The target is a helix-turn-helix DNA binding domain protein: MSLTAAVEQKLSTAGLCKTGRWLAEQPPEERQTFDAWFAAGHPGETMRQLCIQEGLSAGRSSFNEHVRKVCSCHRRSPA

The starting binder is a nanobody: EVQLVESGGGLVQPGGSLRLSCAASGRTDSTHAMAWFRQAPGQEREFVAGIVLVSGRTLYADSVRGRFTNSRDNSKNTLYLQMNSLRAEDTAVYYCAAGSQLFLRRLSRPENYGYWGQGTLVTVSS

In silico complex, binder last:
């Protein structure tokens, strides 16, 4: 990975919340499952616990803010 | 409590096709993944195909990719395995499994499944 590519990757995740940053590191297929879970109206705490087993470090409040689209992922500052 | 009942096994010639069924019943509200495993005599149980129910996304073992297809009937709580281009090495007892995992990378591990069917025998022989 070139230095430029490494800098661009870091900038692409700047401003994301903990949940958003962790999701950006996951393969697209797993991100799609995350989205489908909430689109189907399933309980968020179940998904949070499963994500924690996979390495997510996020409390209920910050996780729920991400799911409700009121976290920093949805209020990104202009560069 | 989830009960899984497989059916559709049998004797088939090489190159032939079979469709296995797995009927799920009981309390399925915590079931988020289903899969097929198989076991030939003297071998460890081998992952064949799995599906994440909420998304419909599937994972296949390399040995069956392109020949086998998972699908399900939403109205009947039934998982199907369509097996085409069957080979002698596909001979095994096929087991249906159900679990609560959601991630594709967790579908291939039998320890992640809490409920198992009794198995259905598939024999591929000329």
């Amino acid at each position: 990975m070139s230095l430029t590519a490494a800098v661009e990757q870091k900038l692409s995740t700047a401003g994301l919340c903990k949940t958003g940053r962790w999701l950006a590191e996951q393969p697209p297929e797993e991100r799609q499952t995350f989205d489908a879970w909430f689109a189907a109206g399933h309980p968020g705490e179940t998904m949070r616990q499963l994500c924690i087993q996979e390495g997510l470090s996020a409390g209920r409040s910050s996780f729920n803010e991400h799911v409700r689209k009121v976290c920093s992922c949805h209020r990104r500052s202009p560069a | 409590e989830v009960q899984l009942v497989e059916s559709g096994g049998g004797l088939v010639q090489p190159g032939g096709s079979l469709r296995l069924s797995c009927a799920a019943s009981g309390r399925t509200d915590s079931t988020h993944a289903m899969a097929w495993f198989r076991q030939a005599p003297g071998q460890e149980r081998e992952f064949v195909a799995g599906i994440v129910l909420v998304s419909g996304r599937t994972l296949y073992a390399d040995s069956v990719r392109g020949r086998f297809t998972n699908s399900r009937d939403n109205s009947k709580n039934t998982l199907y395995l369509q097996m085409n281009s069957l080979r002698a090495e596909d001979t095994a007892v096929y087991y249906c499994a159900a679990g609560s995992q959601l991630f594709l990378r967790r579908l291939s591990r039998p320890e992640n499944y809490g409920y198992w069917g009794q198995g259905t025998l598939v024999t591929v022989s000329s």

The site is mostly helical. On the target, W22, W37, M47, L50 and C51 offer nonpolar surface beside the acidic E29, E30 and E54. The nanobody meets it mainly through CDR3, with further contacts from CDR1 and CDR2. Numbering is sequential along each chain and follows no antibody scheme.

All structures and effects described here are computed, with each design judged at its predicted interface, and none is measured. Each round alters the template, the best design so far, and is compared with it.

## Round 1: position 100

Changing S to A at position 100, in CDR3, is predicted to leave binding about the same. The serine only grazes target L50, and alanine makes no steady contact. Binder R57 also loses its contacts with target E29 and Q32. The template stays.

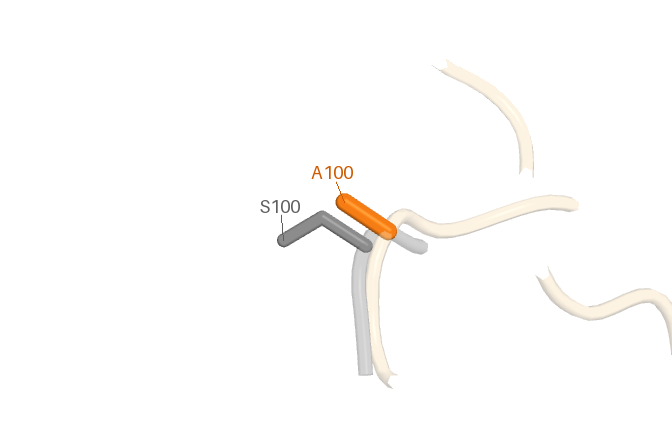
S to A at position 100, with no target residue near enough to draw; close-ups show old side chains gray, new ones orange and target residues blue. Dashes in these pictures mark polar contacts in a single prediction; a bond that most other predictions lack is treated as absent in the text.

## Round 2: position 57

In CDR2, R to L at position 57 is predicted to improve binding. Arginine packs against target E29 and hydrogen-bonds to Q32, whereas leucine packs against both, suggesting that nonpolar contact with their carbon stems serves better. Although binder F103 loses contact with target W22, this design becomes the template.

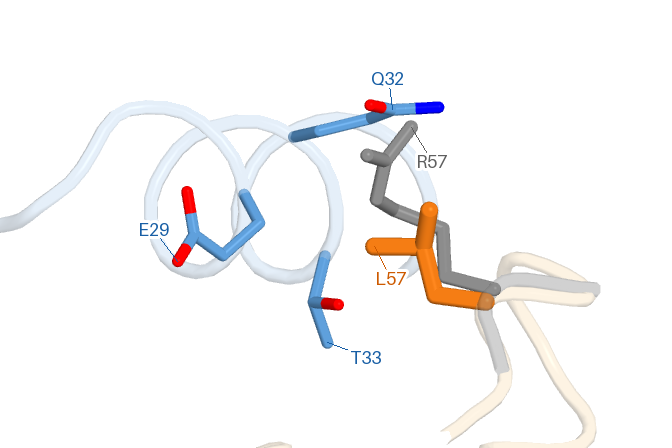
R to L at position 57, with target E29, Q32 and T33.

## Round 3: position 100

S to M at position 100 has no clear predicted effect on binding. Despite its length, methionine only brushes target L50, as serine does. Serine stays.

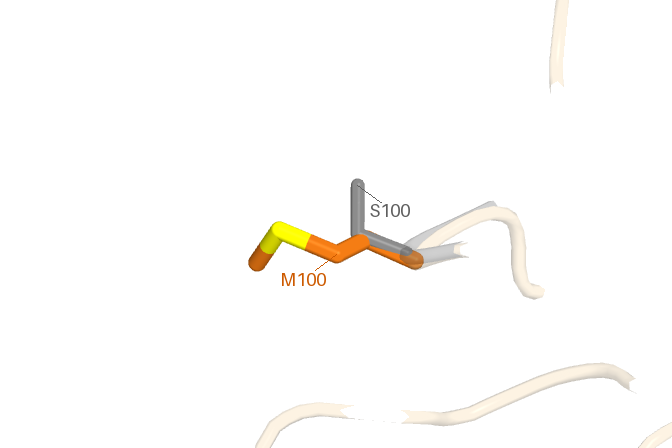
S to M at position 100, with no target residue in range.

## Round 4: position 54

Substituting V to Y at position 54, in CDR2, is predicted to impair binding severely. Valine rests on target A36, while tyrosine lies against W37 and H42. Binder S55 loses a hydrogen bond to target T33, and binder L102 stops packing there, so the ring probably displaces its neighbours. Valine stays.

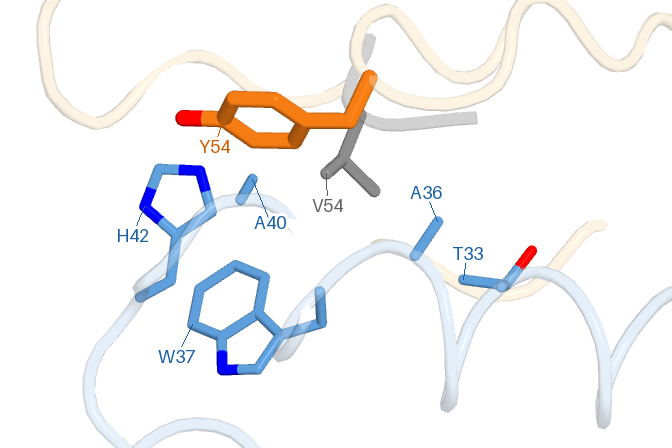
V to Y at position 54, with target T33, A36, W37, A40 and H42.

## Round 5: positions 52, 54 and 105

Together, V to D at position 52, V to P at 54 and R to G at 105 are predicted to impair binding greatly. No reliable bound arrangement emerges. In the template, the CDR2 valines lie by target T33 and A36, and R105 in CDR3 forms salt bridges with target E30 and E54. An added acid, a constrained backbone or the lost salt bridges could each be responsible. None is kept.

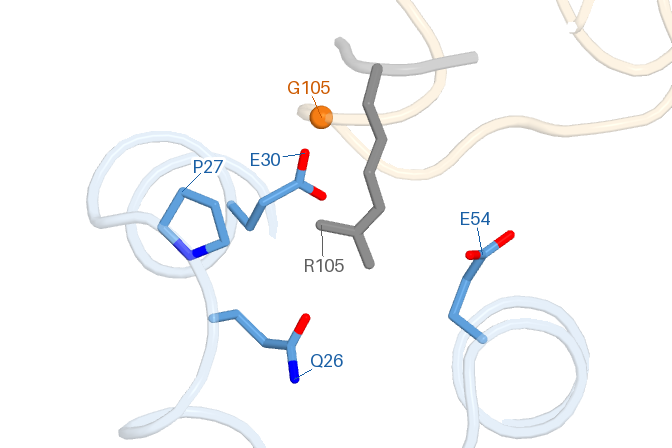
R to G at position 105, with target Q26, P27, E30 and E54.

## Round 6: positions 55, 103 and 106

Combining S to N at position 55, F to Y at 103 and R to I at 106 is predicted to impair binding sharply. The model cannot place this binder with confidence. In the template, S55 hydrogen-bonds to target T33, F103 packs against target E30, L50, C51 and E54, and R106 pairs with E54. A hydroxyl in nonpolar surroundings or a lost charge could be costly, but the effects cannot be separated. The template stands.

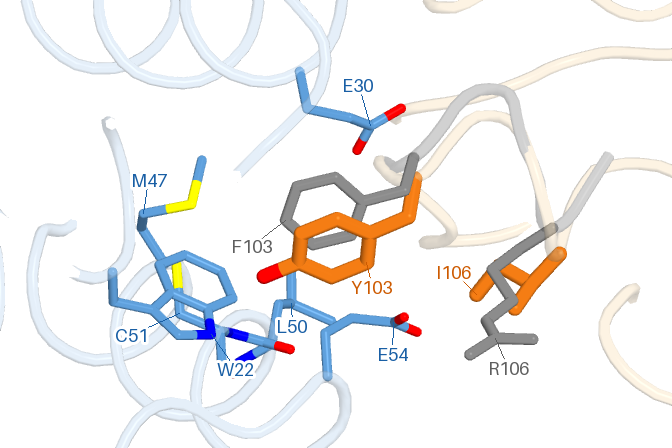
F to Y at position 103 and R to I at 106, with target W22, E30, M47, L50, C51 and E54.

## Round 7: position 100

S to A at position 100, now alongside L57, again leaves predicted binding essentially unchanged. Both residues skim target L50, so the hydroxyl appears to contribute little. The substitution is set aside.

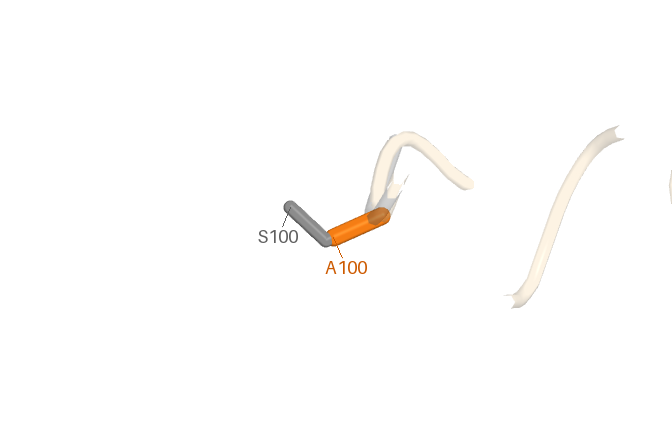
S to A at position 100, with no target residue nearby.

## Round 8: position 32

In CDR1, H to N at position 32 is predicted to make little difference to binding. Both side chains pack against target W37, suggesting that this contact needs no ring. Histidine stays.

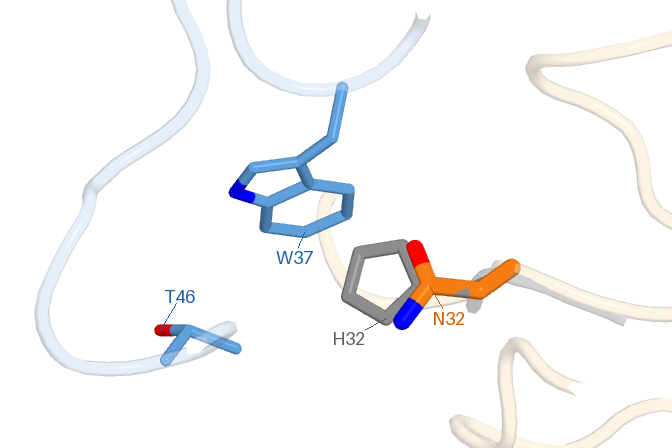
H to N at position 32, with target W37 and T46.

## Round 9: position 105

R to S at position 105 is predicted to impair binding. Serine keeps the backbone hydrogen bond to target E30, but gives up the hydrogen bond to Q26, the salt bridges to E30 and E54, and packing on E54. A short, neutral side chain apparently cannot serve this acidic patch, and arginine stays.

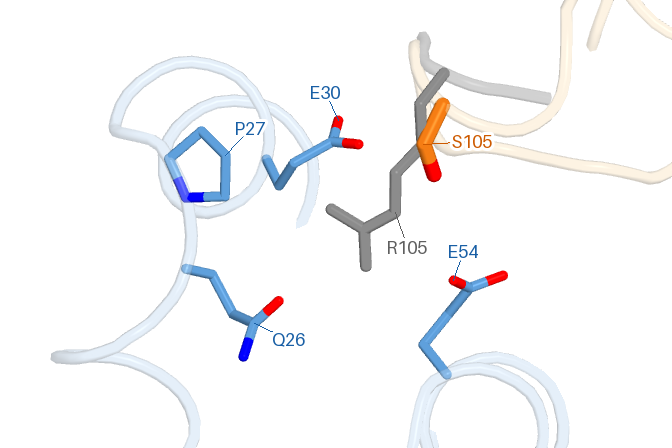
R to S at position 105, with target Q26, P27, E30 and E54.

## Round 10: position 105

With R to Y at position 105, the predicted effect is to impair binding. Tyrosine packs against target E54 and hydrogen-bonds to it, but the salt bridges and the bonds to Q26 and E30 disappear. Taken with serine, this suggests that the position needs positive charge as well as reach. The template is unchanged.

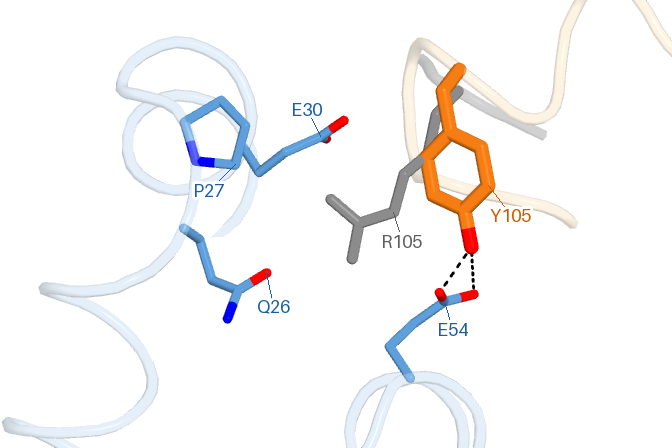
R to Y at position 105, with target Q26, P27, E30 and E54.

## Round 11: position 52

V to I at position 52 is predicted to improve binding. Either residue makes only glancing contact with target T33, but binder F103 regains its packing on target W22. The extra methylene may act indirectly, by settling the binding loops. I52 joins L57 in the template.

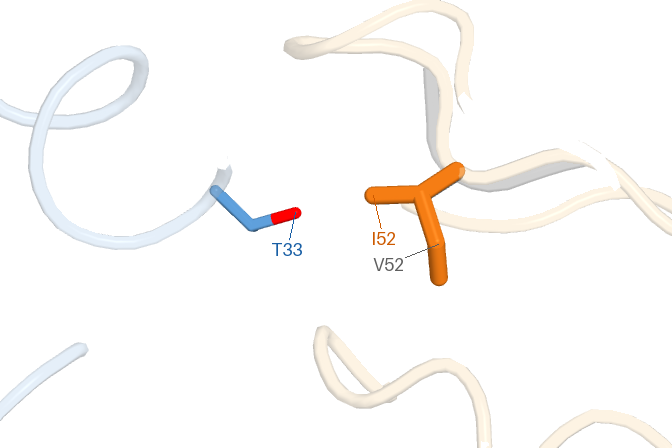
V to I at position 52, with target T33.

## Round 12: positions 102, 105 and 106

Within CDR3, L to V at position 102 and R to Y at both 105 and 106 are predicted to impair binding heavily. V102 gains a backbone hydrogen bond to target T33 but no longer reaches M47. Y105 retains only the backbone bond to target E30, and Y106 trades a salt bridge with target E54 for a hydrogen bond. Binder S55 also leaves target T33, and binder F103 leaves target W22. Since Y105 is unfavorable alone, lost charge is probably part of the cost. None is kept.

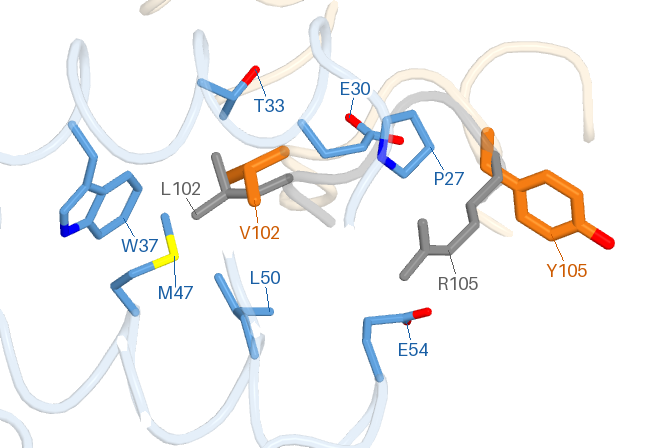
L to V at position 102 and R to Y at 105, with target P27, E30, T33, W37, M47, L50 and E54.

## Round 13: positions 31, 100 and 110

T to V at position 31 in CDR1, with S to A at 100 and P to R at 110 in CDR3, is predicted to improve binding. Contacts do not explain this: positions 31 and 110 make no steady target contact before or after, and 100 still only grazes target L50. A100 alone was neutral on earlier templates, but no individual substitution can be credited. All three enter the template.

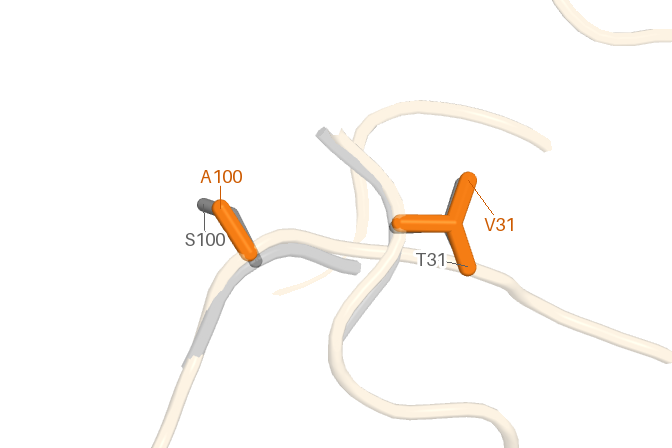
S to A at position 100 and T to V at 31, with no target residue close enough to draw.

## Round 14: position 32

On the updated template, H to N at position 32 is again predicted to leave binding much as it is. Asparagine preserves the packing on target W37, and histidine is retained.

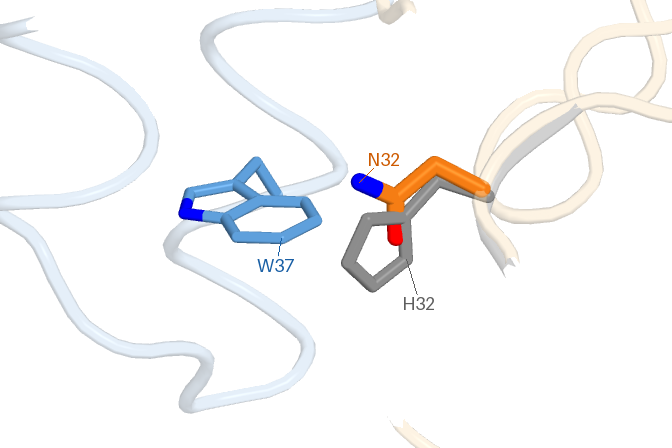
H to N at position 32, with target W37.

## Round 15: position 54

V to A at position 54 is predicted to impair binding markedly. Valine now packs against target A36 and W37, whereas alanine keeps only W37. Tyrosine also loses A36, so the fit against that residue seems to depend on intermediate size. Valine stays.

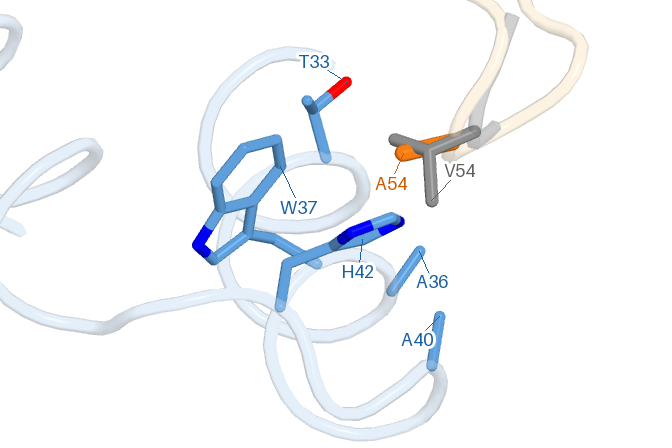
V to A at position 54, with target T33, A36, W37, A40 and H42.

## Round 16: position 102

For L to W at position 102, the prediction is that it greatly impairs binding. Tryptophan keeps leucine's contacts with target W37, M47 and L50, but exchanges T33 for T46. Binder V54 and S55 stop packing on target W37 and T33 respectively, suggesting that the bulky ring pushes CDR2 away. Leucine stays.

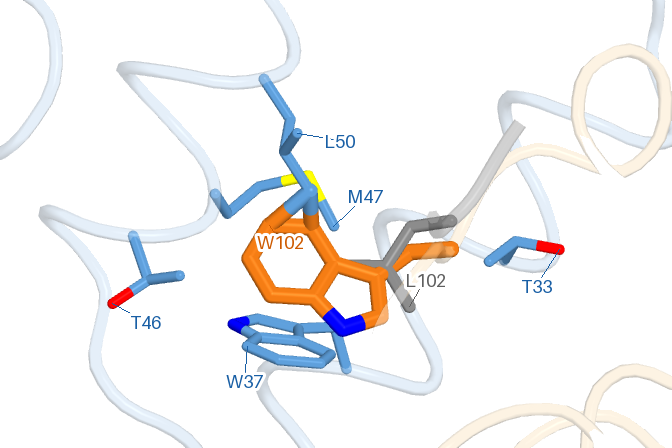
L to W at position 102, with target T33, W37, T46, M47 and L50.

## Round 17: positions 54, 55 and 57

In CDR2, V to I at position 54, S to G at 55 and L to S at 57 are predicted to impair binding severely. I54 preserves packing on target A36 and W37, but G55 loses the hydrogen bond and packing at T33, and S57 keeps E29 while losing Q32. Binder F103 also parts from target C51. The smaller side chains are plausible causes, though neither is tested alone. The template stands.

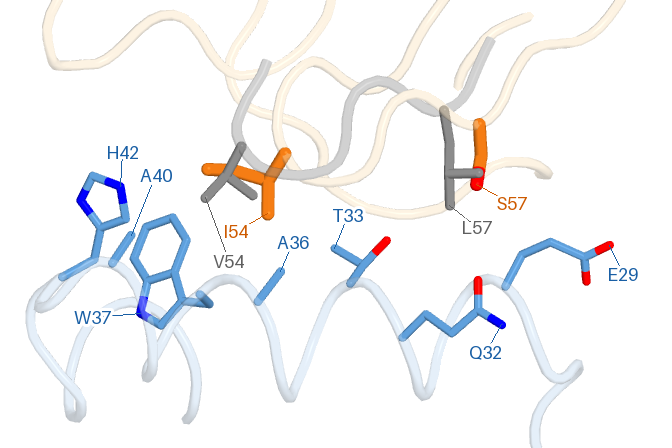
V to I at position 54 and L to S at 57, with target E29, Q32, T33, A36, W37, A40 and H42.

## The resulting design

The best design is the template from round 13, carrying V31, I52, L57, A100 and R110. Its interface is confidently modelled, and it is predicted to bind far better than the starting nanobody.

Its sequence is: EVQLVESGGGLVQPGGSLRLSCAASGRTDSVHAMAWFRQAPGQEREFVAGIILVSGLTLYADSVRGRFTNSRDNSKNTLYLQMNSLRAEDTAVYYCAAGAQLFLRRLSRRENYGYWGQGTLVTVSS

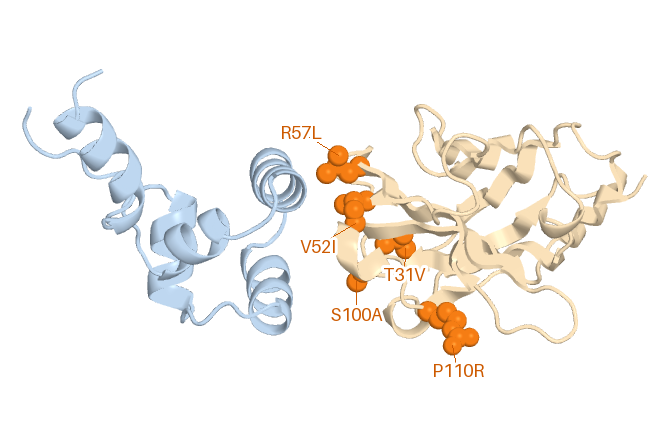
The final complex, with the target pale blue, the binder pale orange and side chains that differ from the start as orange spheres.

## What this target wants

The predictions favor a nonpolar CDR3 core flanked by positive charge. Binder L102 covers target T33, W37, M47 and L50, while binder F103 lies against target W22, E30, L50, C51 and E54. Binder L104 packs on target E29 and bonds to E30 through its backbone. Arginine is favored at 105, bridging target E30 and E54. Binder R106 also pairs with E54, though it and F103 are changed only in combinations.

In CDR2, the predictions favor valine at 54 against target A36 and W37, leucine at 57 along target E29 and Q32, and isoleucine at 52. Serine at 55 supplies a hydrogen bond to target T33 that several weaker designs lose. Binder positions 32 and 100 tolerate the substitutions tried.

The changes to avoid, by these predictions, are large rings at 54 or 102, shrinking 54 to alanine, and removing the charge at 105.